# Nanobody design against a Bacillaceae LprI family lysozyme inhibitor

The target is a lysozyme inhibitor LprI family protein from Bacillaceae, possibly a single domain of it.

Target sequence: MERSLVEFEKALENGTTVEMKQAQGDIFTRWDNMLNEIYQVLEEQLSPRDMDKLREEQRNWIKYRDETAKEAASKYEGGTMESLEYISTQAGLTKERCYELVEGYME

Starting nanobody, numbered sequentially rather than by an antibody scheme: QVQLQESGGGLVQPGGSLRLSCAASGDFFRFPGKGWYRQSPGKQRELVATIRPLGITDHVYSVKGRFTISRENAKNAWYLQMNSLKPEDTGVYYCHAKAYSGQESWGQGTQVTVSS

Predicted structure:
């Protein structure tokens, strides 16, 4: 598992657009899985009121993430880089959200 | 809901420095967008700098290299270090916070005056 992630990261440095997109997709999936795990821990730890606020906040964050990725990708409209920029931005924002939730709610 | 209070403004000579502080109470982490704006007399309020949760900063061109935004989450605070101040930096400075919903919160403002 760790070895294959290293290979995907190397593809980002030296690969084609197709290889770069696949590597970024795998990075996104890793962070999305981490985000889901953090969310499940918070569901067990937060009061029902605070968890309801977090659910609304998360829905707003998803819209923000996807809109931001779409805006970033729009620089490459119609090109092969459009989908790469989209997934790369989603992956970066999902990583940021994981750190944000840990810092804000888990100490 | 987050409440914001600025401090650190004042009168300074050109070339001088000031450090503005924003203290937040309430839902600090639910307003992840943090920034500073300023307003000169007769002008619209303008963005000065922003900082994201991982510490990534952005500064408007006219202050780049002179001003630095930073944050201190343990104190629920963020700061604007202003160096090499110029008369055109004179104005009321506001701290600003934004939630992912788009909800905004503003401080009351602190006066910065740069004059010889």
């Amino acid at each position: 598992m760790e070895r294959s992630l290293v290979e995907f990261e190397k593809a980002l440095e030296n690969g084609t657009t197709v290889e770069m997109k696949q590597a970024q997709g795998d990075i996104f999936t890793r962070w999305d899985n981490m985000l889901n795990e953090i969310y499940q821990v918070l569901e067990e730890q937060l009061s029902p009121r605070d968890m309801d606020k977090l659910r609304e906040e998360q829905r707003n964050w998803i819209k923000y993430r996807d809109e931001t990725a779409k805006e970033a990708a729009s620089k490459y409209e119609g090109g092969t880089m459009e989908s790469l920029e989209y997934i790369s931005t989603q992956a970066g924002l999902t990583k940021e959200r994981c750190y944000e939730l840990v810092e804000g709610y888990m100490e | 809901q987050v409440q914001l209070q600025e401090s650190g403004g004042g009168l300074v000579q050109p070339g001088g420095s000031l450090r503005l502080s924003c203290a937040a109470s309430g839902d600090f982490f639910r307003f992840p967008g943090k920034g500073w704006y300023r307003q000169s007399p007769g002008k619209q309020r303008e963005l000065v700098a922003t900082i994201r949760p991982l510490g990534i900063t952005d500064h408007v061109y006219s202050v780049k290299g002179r001003f630095t935004i930073s944050r201190e989450n343990a104190k629920n605070a963020w700061y604007l270090q202003m160096n090499s101040l110029k008369p055109e930096d004179t104005g009321v400075y506001y701290c600003h916070a934004k939630a992912y919903s788009g909800q905004e919160s503003w401080g009351q403002g602190t006066q910065v005056t740069v004059s010889s």

Every structure and outcome here comes from computer prediction, and none from measurement at the bench.

## The CDR loops and the target's acidic helices

The first variant combines Y100R and S101G in the binder's CDR3, and computed binding goes down sharply. The original tyrosine lies against the target's N60, W61, Y64 and E100 and hydrogen-bonds to E100, while the serine only grazes N60. The variant cannot be placed reliably on the target. Losing the broad aromatic ring is the likelier cause, though the substitutions are not tested separately.

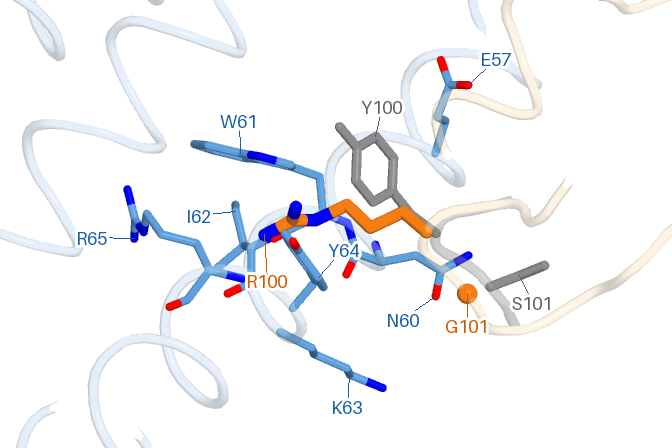
Y100R and S101G laid onto the earlier pose near target N60, W61 and Y64, with old side chains in gray, new ones in orange and target residues in blue. Only one of the repeated predictions is pictured each time, with dashes for its possible hydrogen bonds; only those that persist from model to model count as bonds in the text.

P53K, alone in CDR2 of the starting design, is strongly disfavored by the calculation. The binder's proline rests against target E96 and E100, so a lysine might seem a natural partner for these acids, yet no dependable complex emerges. The site may be too tight for a long side chain, or the loop may rely on a compact residue for its shape.

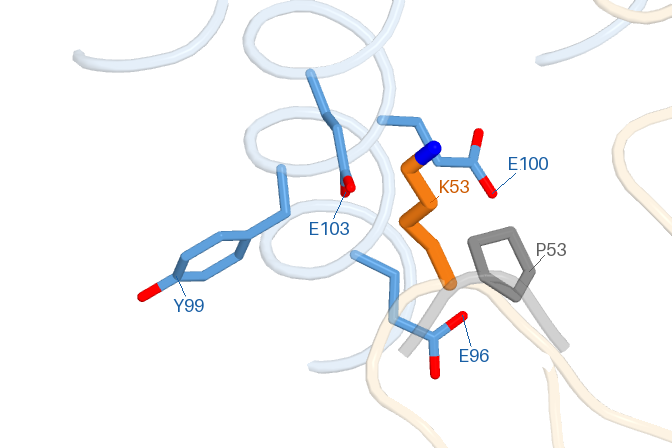
P53K beside target E96, Y99, E100 and E103.

With R30N in CDR1 and Y100L in CDR3, computed binding falls steeply. The binder's R30 forms a salt bridge with target E57 and a hydrogen bond to Y105. Asparagine is shorter and uncharged, and leucine offers neither the ring nor the hydroxyl of the binder's Y100. Either loss could explain why the binder's position becomes uncertain.

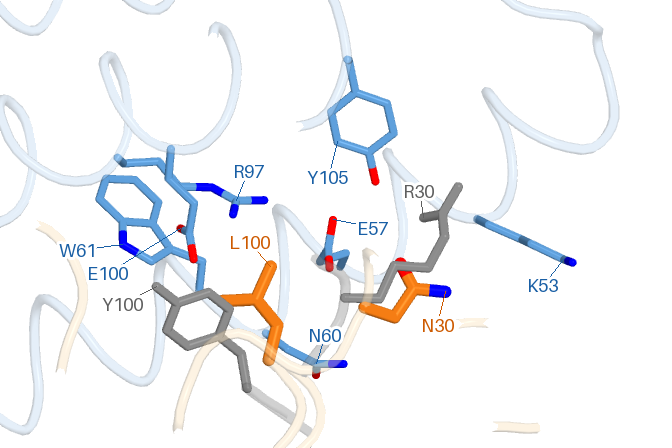
R30N and Y100L laid onto the earlier pose near target E57, W61, E100 and Y105.

The CDR1 pair F29I and P32L is also heavily disfavored, leaving no trustworthy pose. In the starting design, the phenylalanine covers target E103 and G104, and the proline just brushes E100. A branched isoleucine may fit that surface poorly, or removing the proline may loosen the loop.

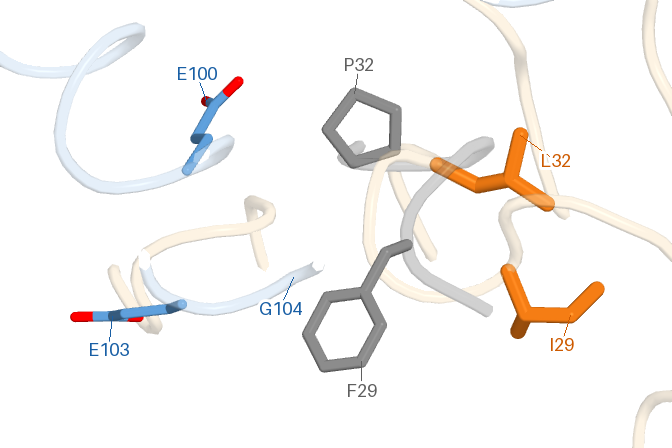
F29I and P32L near target E100, E103 and G104.

P53R sends computed binding far down. Like lysine, arginine replaces the proline's close contact with target E96 and E100 with a long cationic chain, and again the prediction settles on no clear complex. Together these variants suggest that fit matters more here than opposite charge.

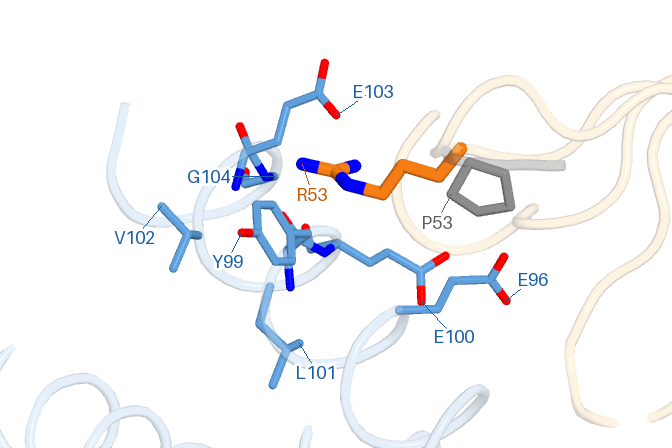
P53R laid onto the earlier pose near target E96, Y99, E100 and E103.

Pairing R30N with Y100M is strongly disfavored, and the binder has no well-defined placement. Methionine is more flexible than leucine, but it cannot reproduce the tyrosine's hydrogen bond to target E100. The salt bridge to target E57 is given up as well, so neither substitution can be singled out.

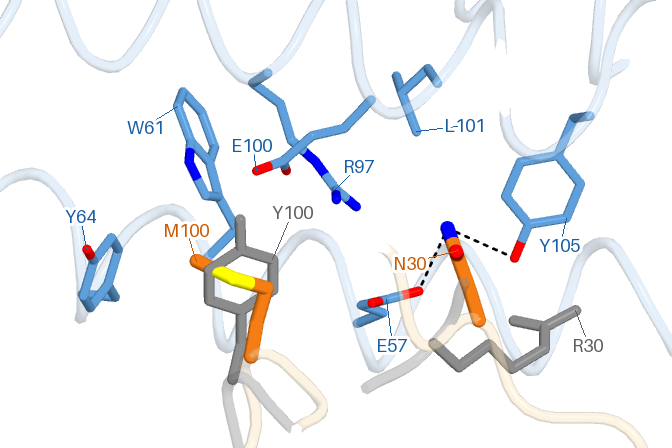
R30N and Y100M near target E57, W61, Y64, E100 and Y105.

When F29M is combined with P53T, computed binding goes up. The binder's T53 keeps the proline's contacts with target E96 and E100 and adds a hydrogen bond to E100. Its M29 still touches target G104 but loses E103. A compact residue able to donate a hydrogen bond to a carboxylate is a plausible source of the gain, although threonine is not tested alone. Both substitutions are carried forward in the best design so far.

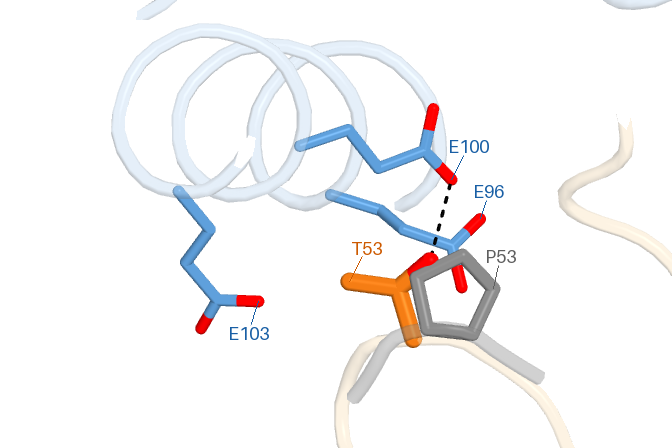
P53T beside target E96, E100 and E103.

## The edges of the site, from target Y99 to E57

On that background, L54M with S101P brings a large drop in computed binding. The binder's L54 nestles against target K95, E96 and Y99, where it can cover the aromatic ring and the nonpolar stems of the charged residues. The variant yields no reliable pose. Methionine may fill this patch less snugly, or proline may distort CDR3, even though the serine it replaces hardly meets target N60.

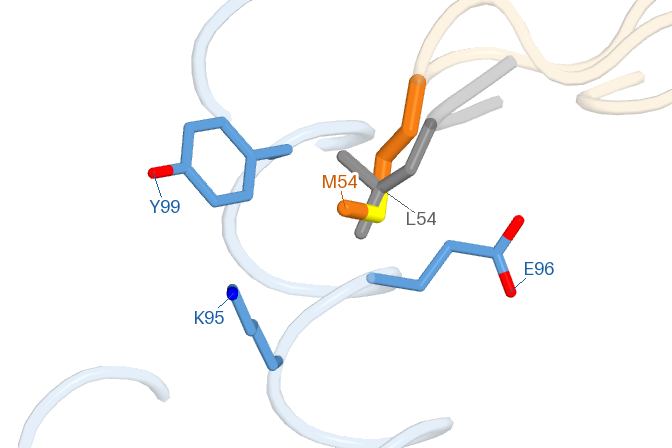
L54M beside target K95, E96 and Y99.

The calculation strongly disfavors R52H together with L54Y, and cannot place the variant with confidence. In the best design so far, the binder's R52 forms a salt bridge with target E96 and a hydrogen bond to Y64. Histidine is shorter and mostly neutral, so it probably cannot do the same, while tyrosine may crowd the leucine's patch.

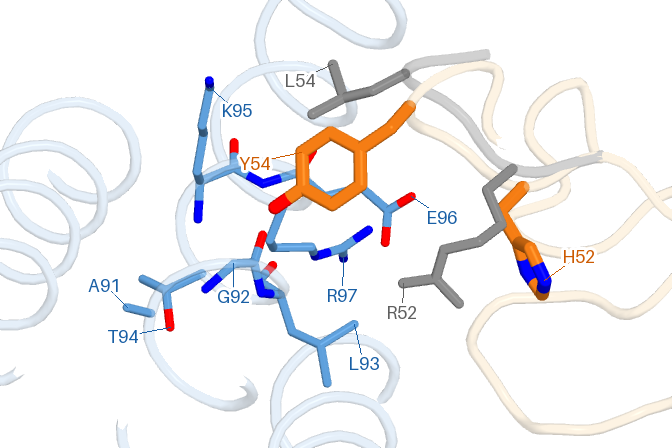
R52H and L54Y laid onto the earlier pose near target L93, K95, E96 and R97.

R30E with S101Y lowers computed binding greatly and leaves the pose unresolved. The binder's R30 lies along target K53 and E57, pairing with E57 and hydrogen-bonding to Y105. Glutamate would turn that attraction to E57 into repulsion. The bulky tyrosine, in place of a serine that only skims target N60, may add a problem of its own.

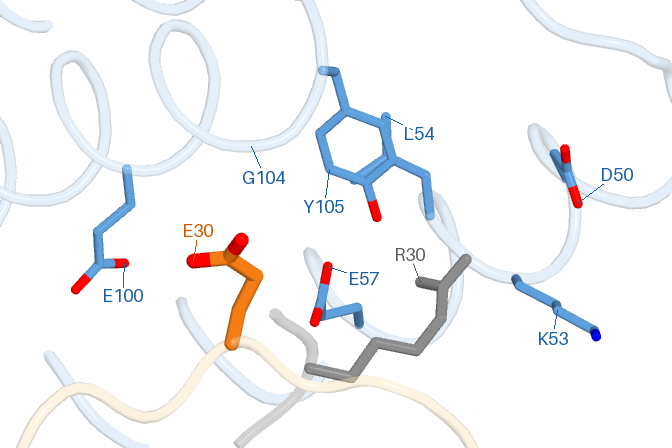
R30E among target D50, K53, E57 and Y105.

## CDR1 and CDR2 around target Y64 and E96

G33L, in CDR1, is favored by the calculation. The glycine has no lasting contact with the target, whereas leucine reaches the ring of target Y64. As this is the only substitution, the gain belongs to it, most likely because it buries more nonpolar surface next to where the binder's Y100 already sits. L33 joins M29 and T53 in the best design so far.

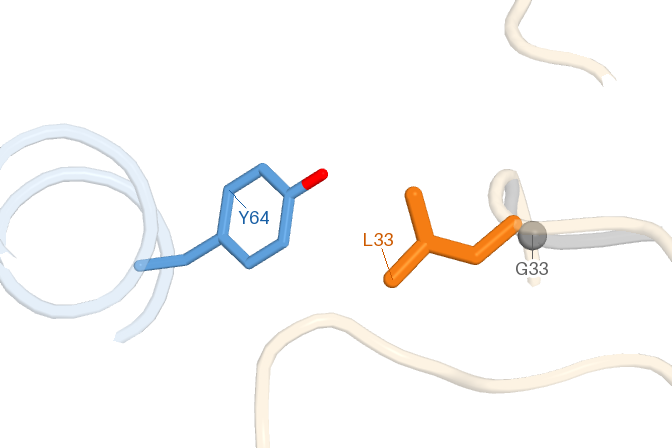
G33L beside target Y64.

With L54K alone, computed binding goes down steeply. The lysine touches target E96 and makes a backbone hydrogen bond to it, but the leucine's contacts with K95 and Y99 disappear and the whole binder shifts. Its F28, R30 and P32 now meet target Y105, E100 and Y64, respectively, while R30 leaves target K53 and loses its salt bridge to E57. The leucine thus appears to help set the binder's orientation, with effects that reach the other side of the interface.

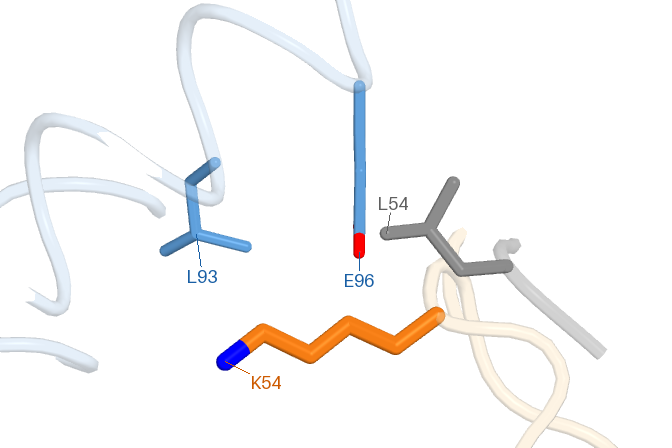
L54K near target L93 and E96, with the old binder laid onto the new pose.

A variant carrying P32A and L33Y is heavily disfavored and has no credible pose. It replaces the leucine against target Y64 with a larger, more polar side chain, and removes a proline that lightly touches target E100. The tyrosine may overfill the space, or alanine may leave CDR1 too flexible.

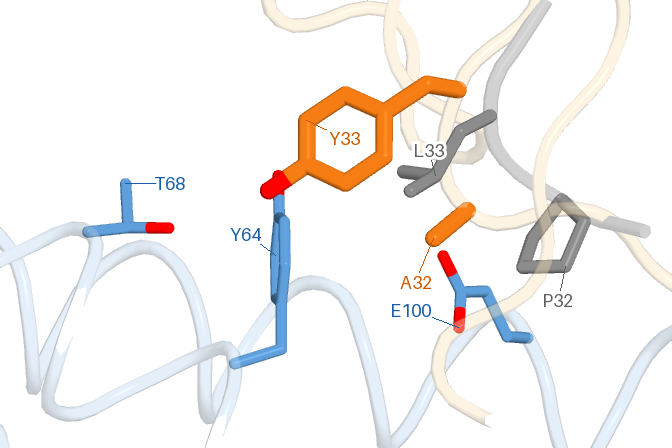
P32A and L33Y laid onto the earlier pose near target Y64, T68 and E100.

## CDR3 and the pocket by target W61

Y100F makes computed binding fall sharply. The binder's tyrosine sits among target N60, W61, Y64, R97 and E100, with a hydrogen bond to E100. Phenylalanine removes only the hydroxyl, yet the prediction no longer finds a convincing complex. This points to the hydrogen bond as a key anchor, and fits the earlier variants with arginine, leucine or methionine here, none of which keeps a hydroxyl on a rigid ring.

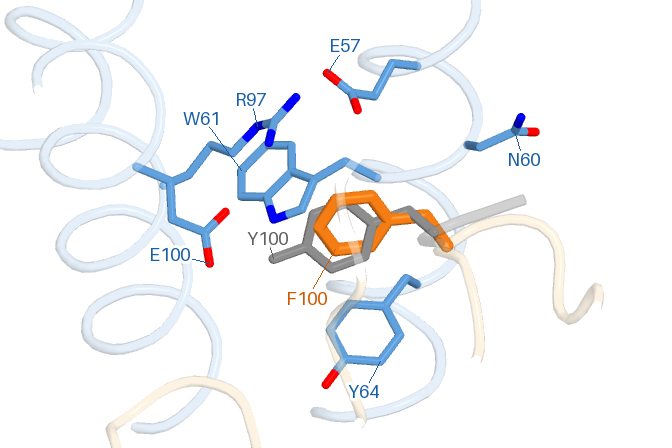
Y100F among target N60, W61, Y64, R97 and E100.

Combining R52H with Y100F is likewise strongly disfavored, with the binder's placement again in doubt. This variant gives up the arginine that pairs with target E96 as well as the hydroxyl that bonds to target E100. Since Y100F alone causes a large drop, the result says little about histidine except that it does not compensate.

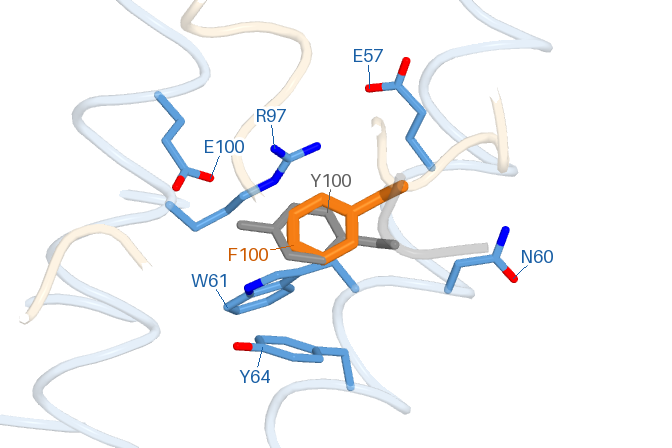
Y100F near target E57, N60, W61, Y64 and E100.

## The binder's arginines and their neighbors

Computed binding goes far down with R52N and S101R, and no dependable pose remains. Asparagine cannot make the salt bridge from the binder's R52 to target E96. The new arginine is in another loop, replacing a serine that scarcely contacts target N60, and is unlikely to take over that role. Its bulk may also contribute to the drop.

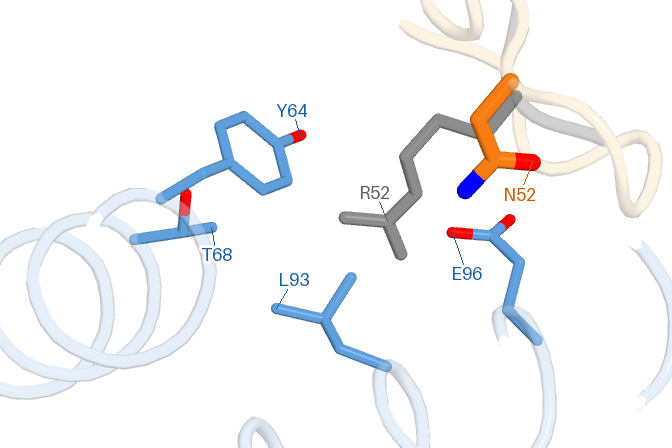
R52N laid onto the earlier pose near target Y64, T68, L93 and E96.

R30L with R52P is disfavored by the calculation, though less severely. The binder's L30 still touches target K53, but the salt bridge to E57 and the hydrogen bond to Y105 are gone. Its P52 makes no sustained contact, and the neighboring T53 loses its hydrogen bonds to target E96 and E100, perhaps because proline reshapes CDR2. A new contact between the binder's L54 and target G92 does not offset this. The contacts do not explain why removing both arginines costs less than other variants that remove just one.

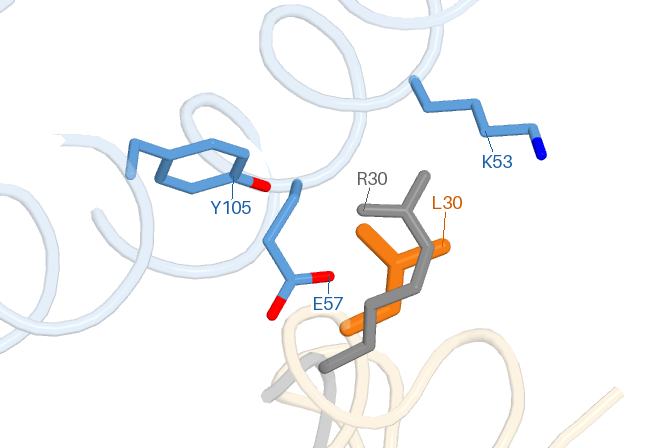
R30L beside target K53, E57 and Y105.

M29F together with D58N raises computed binding. The restored phenylalanine lies against target Y105 as well as G104, where methionine reaches only G104, and the binder's P32 settles more firmly against target E100. Binder position 58 has no steady contact before or after, although removing a negative charge could help near such an acidic surface. Credit cannot be divided between the substitutions, and both enter the best design so far.

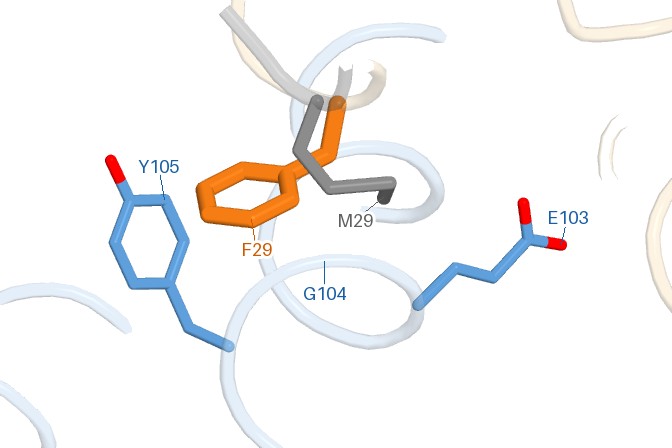
M29F beside target E103, G104 and Y105.

For R52Y with L54R, computed binding goes down by a wide margin. The binder's Y52 keeps a hydrogen bond to target Y64 and still touches E96, but cannot form the salt bridge. Its R54 stays against target Y99 and gains a salt bridge to E103, while losing the leucine's contacts with K95 and E96. Elsewhere, the binder's I56 meets target E96, and its R30 lies less closely along target K53 and E57. The new ion pair seems a poor exchange for the original one and the leucine's fit.

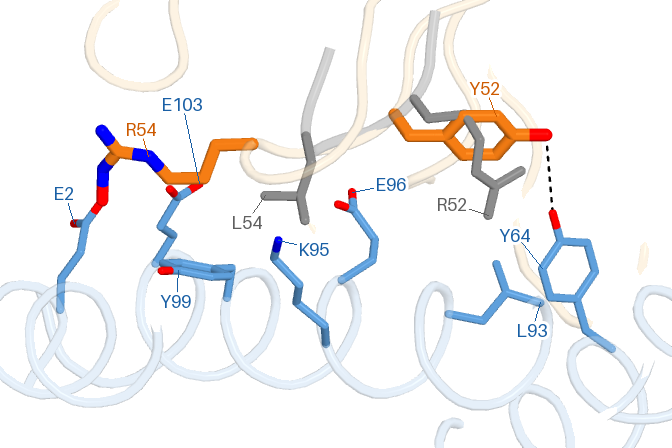
R52Y and L54R near target Y64, K95, E96, Y99 and E103.

## The assembled interface

The best design overall carries G33L, P53T and D58N, with position 29 back to its original phenylalanine. Its computed binding is far above that of the starting nanobody, and its interface is predicted with confidence.

Final sequence: QVQLQESGGGLVQPGGSLRLSCAASGDFFRFPLKGWYRQSPGKQRELVATIRTLGITNHVYSVKGRFTISRENAKNAWYLQMNSLKPEDTGVYYCHAKAYSGQESWGQGTQVTVSS

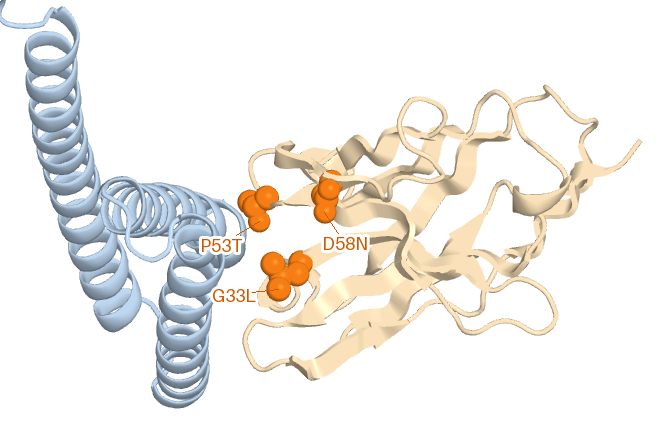
The whole final complex, with the target in pale blue, the binder in pale orange and the side chains that differ from the start as orange spheres.

## What this target wants from a binder

The site is helical and rich in glutamates, and the predictions favor residues that combine close fit with well-placed polar groups. The clearest requirement is tyrosine at binder position 100, with its ring among target N60, W61, Y64 and R97 and its hydroxyl bonded to target E100. Leucine is favored at binder position 33, against target Y64, and at position 54, against target K95, E96 and Y99. Both of these preferences are supported by single substitutions.

The favored designs also keep the binder's R30 paired with target E57 and its R52 with target E96, although neither arginine is ever changed alone. Binder position 53 suits a compact residue, with threonine hydrogen-bonding to target E96 and E100. Phenylalanine at binder position 29 covers target G104 and Y105, and proline at position 32 rests on target E100. The contribution of the binder's N58 remains uncertain.

The predictions argue against adding positive charge simply because the target is acidic: lysine or arginine at binder position 53 and lysine at position 54 are each strongly disfavored. Removing the hydroxyl from the binder's Y100 is also to be avoided. Every variant that changes the binder's P32 or S101 is disfavored too, but each carries a second substitution, so those positions remain open questions.